Interviewer: What is the target, and where does the binder sit?

Designer: It is a YbjN domain-containing protein from Alphaproteobacteria. The site is a mostly helical surface where aromatic and aliphatic side chains lie among charged ones.

Interviewer: The target sequence is: MKHTKVENLDIPYNPLDVIEDIIISNGWEFERDKNKNLHVEVGGNWCEYQLSFGYNEANNIIYISCALDIRISQQKHKEVFSLLAKINEKLTLGHFEVWLEDGWPIYRCSIPFTPNLQLCKKQIERISALTLEECDKFYPAFQFLAWGDKDANESIRNLMLETKGEV

The starting design, a 63-residue minibinder, is: NRRERMLKFLKELKEWLKEFGDDESAEIVDEIIKLFENVSDDEVDELYDMSYDELKEIVEKNV

Predicted starting complex, target first:
């Protein structure tokens, strides 16, 4: 008995093409930028999240990032650092950061893979779901930093708790 | 809808604050939850325009 050998590993592919198939299967709208990174708006519990997928070919790393639609004032730097420390110690995968110039909270996760093996779609689906789940879980904490900014005197209406879409 | 969304936010925030060890803020948020549960829909719109500090002052007036 002879098994037919599958000619894997000789056909180059961009792992983002596999991720694009997943995005299409979930019915998500997406764009590719000039560097072929994928950008997706995905509805979550609190807002439309900006989910991004990139590929570092030199190191064979897929990276996932998810931006929360929140702006945290530069006056909140100490509170941001304290919050990030507490949130990140509870995470088993990835981390949150806040880009201080923009005040945007971002979740980031990196996935090394072996180019000679096919990318596991179920692993990507799971990590994407975990990313959105973590963003949903910690969104209120980041929103509270923005809402509690005494210098900005922000209201909930201005902080985008309204969902995009159907109501 | 706006009442439901605000209550969902506040309840999840309260649980996070308790887990975070900030019991003082969690108690303030709990009182804000009660405020939003007990006002008319027109009053919800008015409260929705308030900052955290303004809502905190309202619920702390019972000192």
């Amino acid at each position: 008995m002879k098994h037919t050998k599958v000619e894997n590993l000789d056909i180059p592919y961009n792992p983002l093409d596999v991720i694009e198939d997943i995005i299409i299967s979930n019915g998500w709208e997406f764009e590719r930028d000039k560097n072929k990174n994928l950008h997706v708006e995905v509805g979550g519990n609190w807002c439309e999240y900006q989910l991004s997928f990139g590929y570092n070919e030199a190191n064979n790393i897929i990276y996932i990032s998810c931006a929360l639609d929140i702006r945290i004032s530069q006056q909140k730097h100490k509170e941001v650092f304290s919050l990030l420390a507490k949130i990140n110690e509870k995470l088993t995968l990835g981390h949150f950061e806040v880009w201080l110039e923009d005040g945007w909270p971002i979740y980031r996760c990196s996935i090394p893979f072996t180019p000679n093996l096919q990318l596991c779609k179920k692993q990507i689906e799971r990590i994407s779901a975990l990313t959105l789940e973590e963003c949903d879980k910690f969104y209120p904490a980041f929103q509270f930093l923005a809402w509690g900014d005494k210098d900005a005197n922000e209201s909930i209406r201005n902080l985008m708790l309204e969902t995009k879409g159907e109501v | 809808n706006r009442r439901e969304r605000m209550l969902k936010f506040l309840k999840e925030l309260k649980e996070w604050l308790k887990e975070f060890g900030d019991d003082e803020s969690a108690e303030i948020v709990d009182e804000i939850i009660k405020l939003f549960e007990n006002v008319s829909d027109d009053e919800v719109d008015e409260l929705y325009d308030m900052s955290y500090d303004e809502l905190k002052e309202i619920v702390e007036k019972n000192v």

Is any of this measured?

Designer: None of these binders has been made or assayed; structures and outcomes alike are predictions.

Interviewer: The first round is W16F+L17F+V63S. What happens?

Designer: The calculation favors it, and all three mutations carry forward. In the binder's first helix, F16 keeps tryptophan's contacts with target L83, F138 and A141, while F17 replaces leucine against target F144. Position 63 makes no lasting contact either way. Binder E19 also switches its salt bridge from target K90 to K137. No single mutation can take the credit.

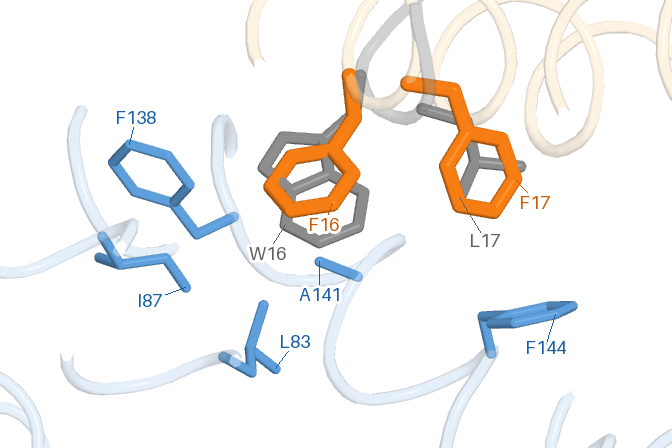
W16F and L17F are shown near target L83, F138, A141 and F144, with old side chains gray, new ones orange and target residues blue. Here and below, any dashes link polar atoms that lie close in one sampled model; the text goes by what most predictions agree on, which may be fewer bonds.

Interviewer: What about R5K+F9Y+S25N?

Designer: Little change is predicted, so it is not kept. Binder K5 loses arginine's hydrogen bond to the backbone of target W46. Binder Y9 retains the ring's packing against target W46, P140, Q143 and W147, and adds hydrogen bonds to the P140 and F144 backbone. Position 25 stays off the interface.

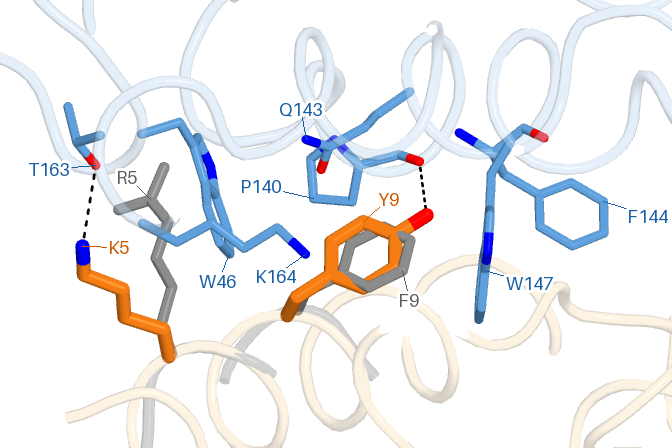
F9Y and R5K appear with target W46, P140, F144, W147, T163 and K164.

Interviewer: And F9M?

Designer: It is strongly disfavored by the calculation. Methionine still reaches target W46, P140 and Q143, but loses W147, and the binder shifts. A flexible chain is probably a poor substitute for a flat ring spanning the target's tryptophans.

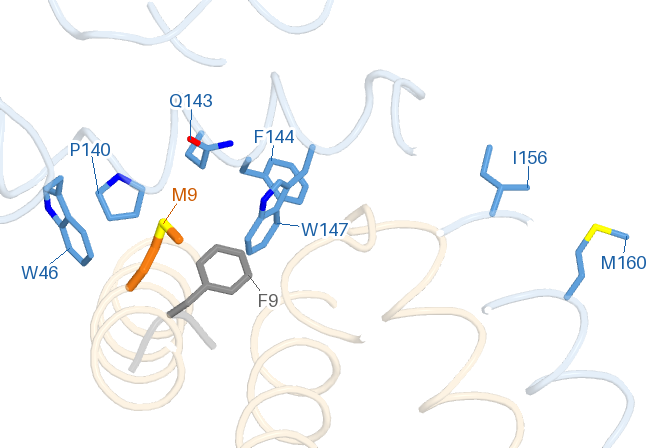
F9M is shown among target W46, P140, Q143 and W147.

Interviewer: How does E12K+F16Y+F20W fare?

Designer: It is expected to hurt badly. In the best design so far, binder E12 lies against target W46 and P140, F16 against L83, F138 and A141, and F20 against K86, I87, K90 and F138. The variant cannot be placed reliably, so its contacts are unknown. Crowding by larger rings and the charge reversal are both possible causes.

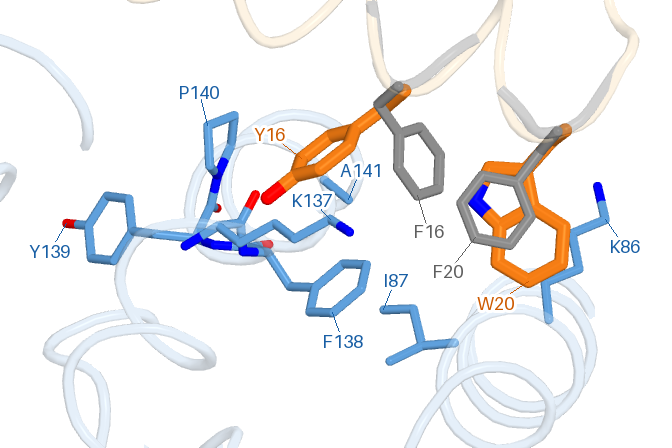
F20W and F16Y are laid onto the earlier design's pose, near target K86, I87, F138 and A141.

Interviewer: What does R5K do alone?

Designer: Predicted affinity hardly moves, and arginine stays. Lysine gives up the hydrogen bond to target W46 and only grazes M160 and E166, which suggests that bond contributes little.

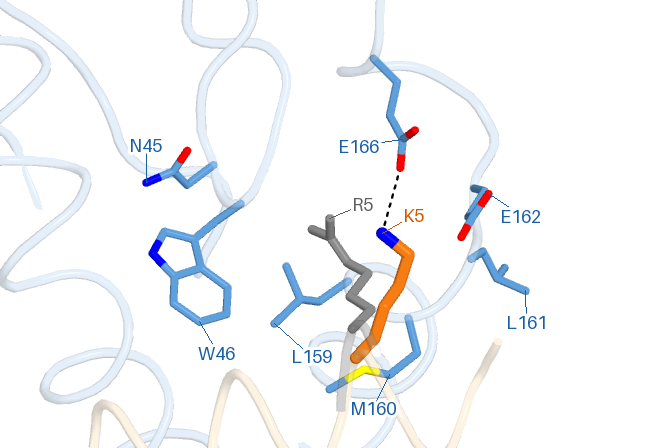
R5K appears beside target W46, M160 and E166.

Interviewer: And L10T?

Designer: The calculation is indifferent, so leucine remains. It rests on target W147, which the shorter threonine scarcely reaches. That particular contact seems dispensable.

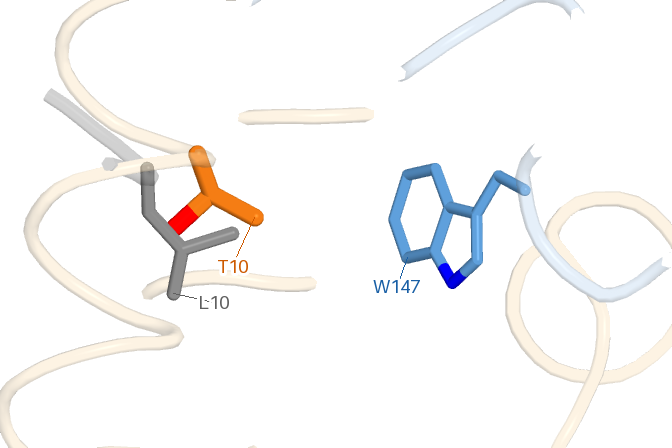
L10T is shown with target W147.

Interviewer: What comes of F9M+F20K+Y48D?

Designer: It is expected to reduce affinity sharply. No trustworthy bound arrangement emerges. F9M is already damaging alone, and F20K removes the ring lying against target I87 and F138. Binder Y48 has no consistent contact beforehand. The shares of the latter two mutations cannot be separated.

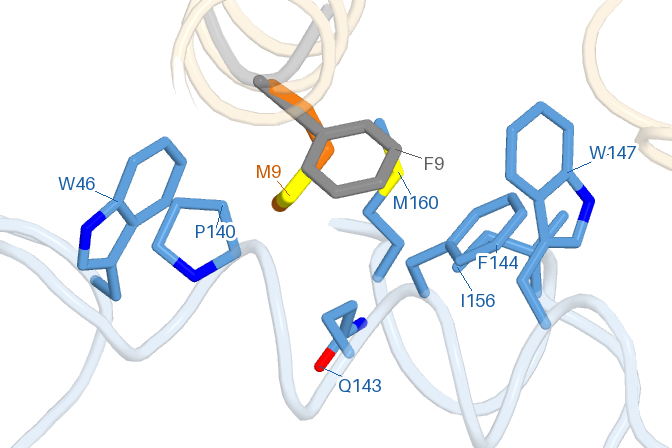
F9M is laid onto the earlier design's pose, among target W46, P140, Q143 and W147.

Interviewer: How about E19L?

Designer: The calculation disfavors it. Glutamate's salt bridge to target K137 gives way to leucine packing against K90. Binder Y48 and M50 gain contacts, but these apparently do not compensate. An acidic side chain seems better suited to this lysine-rich edge.

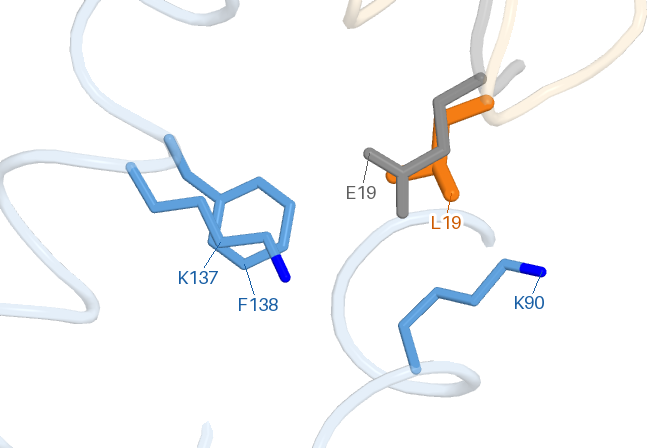
E19L appears near target K90, K137 and F138.

Interviewer: And M50Y?

Designer: It comes out about even and is not adopted. In this binder loop, methionine only brushes target W147 and I156. With tyrosine, the backbone hydrogen-bonds to W147, but binder M6 loses its packing against target W147 and M160. The changes may cancel.

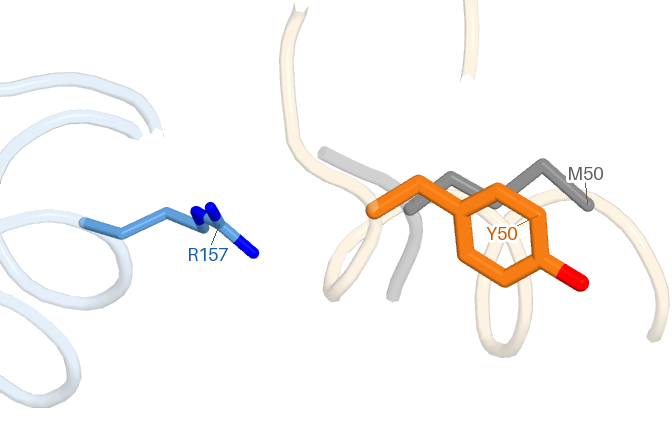
M50Y is shown with target R157.

Interviewer: What does F16I do?

Designer: It is expected to enhance affinity greatly, giving a new best design so far. Phenylalanine touches target L83, F138 and A141, whereas isoleucine sits against P140 and A141. Binder F20 now reaches target L83, and the backbones of binder E19 and D45 hydrogen-bond to target K90 and R157, respectively. A compact, branched side chain probably lets its neighbors settle closer.

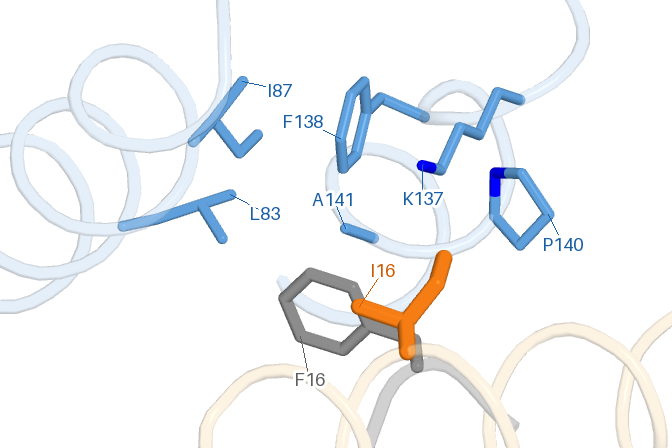
F16I appears among target L83, F138, P140 and A141.

Interviewer: With I16 in place, what about F9Y?

Designer: That is expected to hurt. Tyrosine keeps the packing against target W46, P140, Q143, W147 and M160 and adds hydrogen bonds to the P140 and F144 backbone, so the contacts do not explain the loss. Stripping water from the hydroxyl may cost as much as those bonds return, or more.

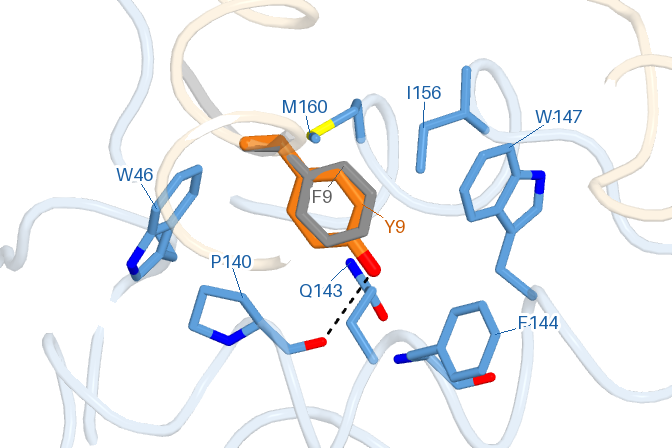
F9Y is shown with target W46, P140, F144 and W147.

Interviewer: And I16W?

Designer: The calculation disfavors it heavily. Tryptophan keeps target A141 but trades P140 for L83, which binder F20 no longer touches. Binder E19 loses both its hydrogen bond to target K90 and its salt bridge to K137. Bulk at position 16 seems to hold the neighbors away.

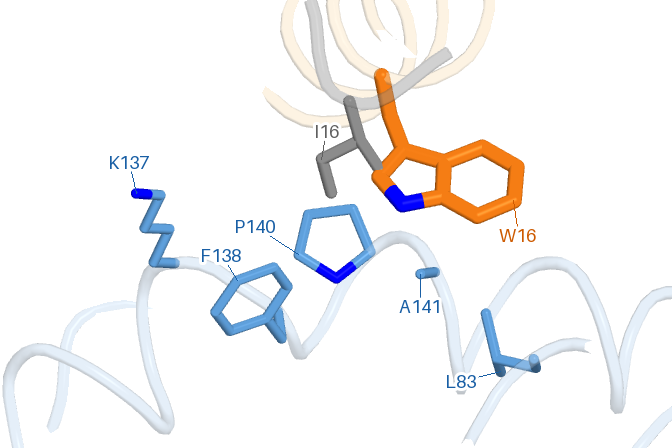
I16W appears near target L83, K137, P140 and A141.

Interviewer: How does F9Y+I16F+M50Y compare?

Designer: It is expected to reduce affinity. Binder Y9 makes its hydrogen bonds again, F16 returns to target L83 and F138, and position 50 loses the backbone bond it now has to target W147. Binder E19 and F20 lose their contacts with target K90 and L83. Undoing F16I plausibly contributes, though this round does not isolate it.

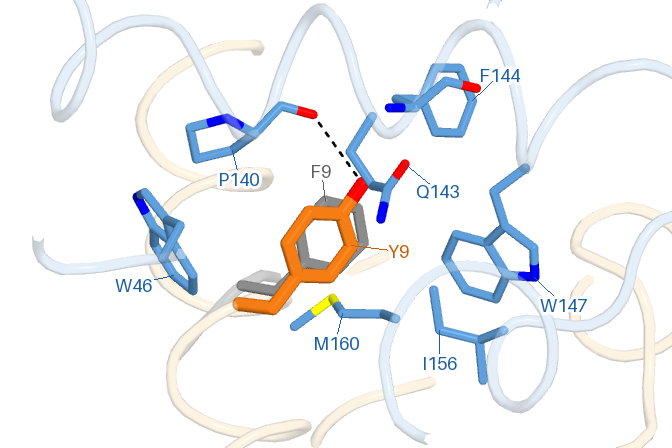
F9Y from this combination is shown among target W46, P140, F144 and W147.

Interviewer: And F9Y+E12A+I16F?

Designer: This is disfavored by the calculation too. Binder A12 keeps target W46 and adds P140, while Y9 forms the same hydrogen bonds and swaps target M160 for I156. With F16 back against target L83 and F138, the contacts that binder E19, F20 and D45 gain alongside I16 disappear. Alanine's own effect is unresolved.

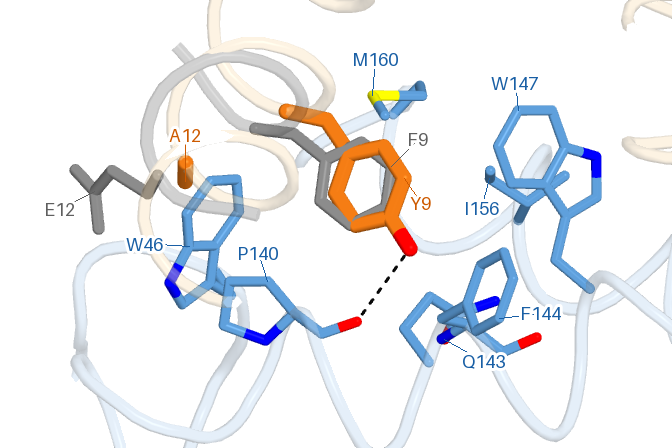
F9Y and E12A appear with target W46, P140, W147 and I156.

Interviewer: What happens with F9E?

Designer: It is expected to hurt severely. Glutamate holds on to target W46 alone, losing P140, Q143, W147 and M160. A carboxylate likely leaves this largely nonpolar pocket unfilled and is costly to remove from water.

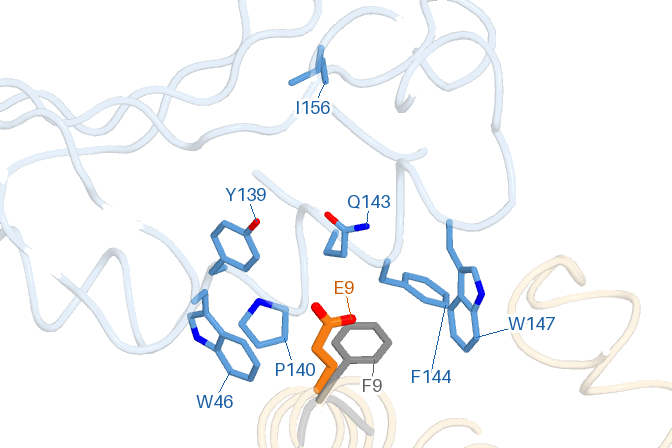
F9E is shown among target W46, P140, Q143 and W147.

Interviewer: And L13A?

Designer: The calculation strongly disfavors it. Leucine nestles against target P140 and F144, which alanine can hardly reach. Binder F9 and E12 pick up contacts with those residues, but apparently cannot fill the gap.

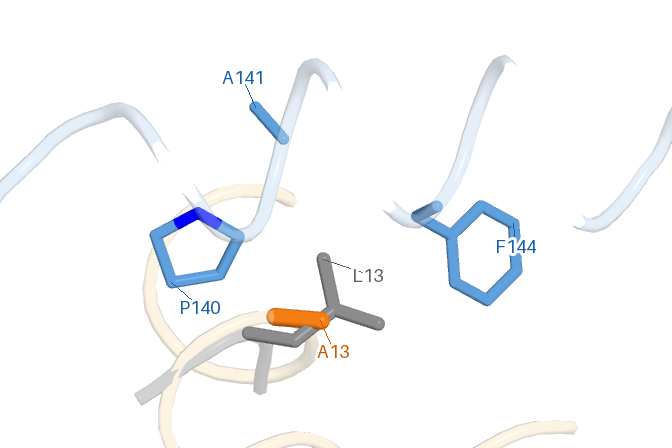
L13A appears beside target P140, A141 and F144.

Interviewer: Which design is best overall?

Designer: The one from round ten, carrying W16I+L17F+V63S relative to the start. The calculation favors it by a wide margin over the starting design, and its interface is predicted with confidence.

Its sequence is: NRRERMLKFLKELKEIFKEFGDDESAEIVDEIIKLFENVSDDEVDELYDMSYDELKEIVEKNS

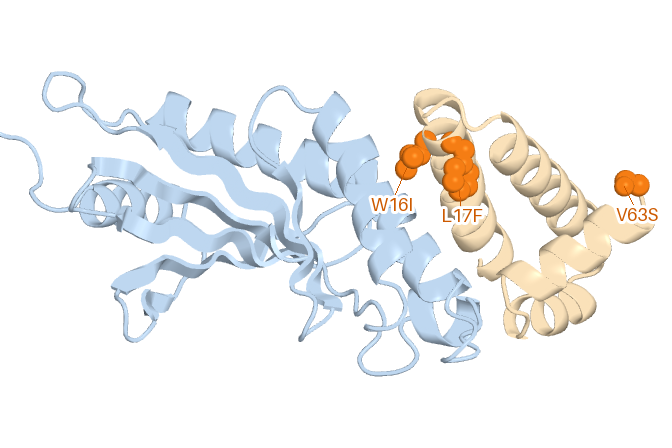
The whole final complex shows the target in pale blue and the binder in pale orange, with side chains that differ from the start as orange spheres.

Interviewer: So what does this target want from a binder?

Designer: The predictions favor a closely fitted hydrophobic face on the binder's first helix. That means phenylalanine at 9 between target W46 and W147, leucine at 13 against P140 and F144, and a compact isoleucine at 16 against P140 and A141. At the edge, they prefer glutamate at 19, paired with target K137. Binder F17 covers target F144, and binder F20 covers L83, I87 and F138, though neither position is changed alone. Binder positions 5, 10 and 50 look more tolerant.

The predictions argue against losing the ring or adding polarity at 9, shortening 13 to alanine, putting a bulky aromatic at 16, and replacing the acid at 19 with leucine. Here, fit appears to matter more than side-chain size or an extra hydrogen bond.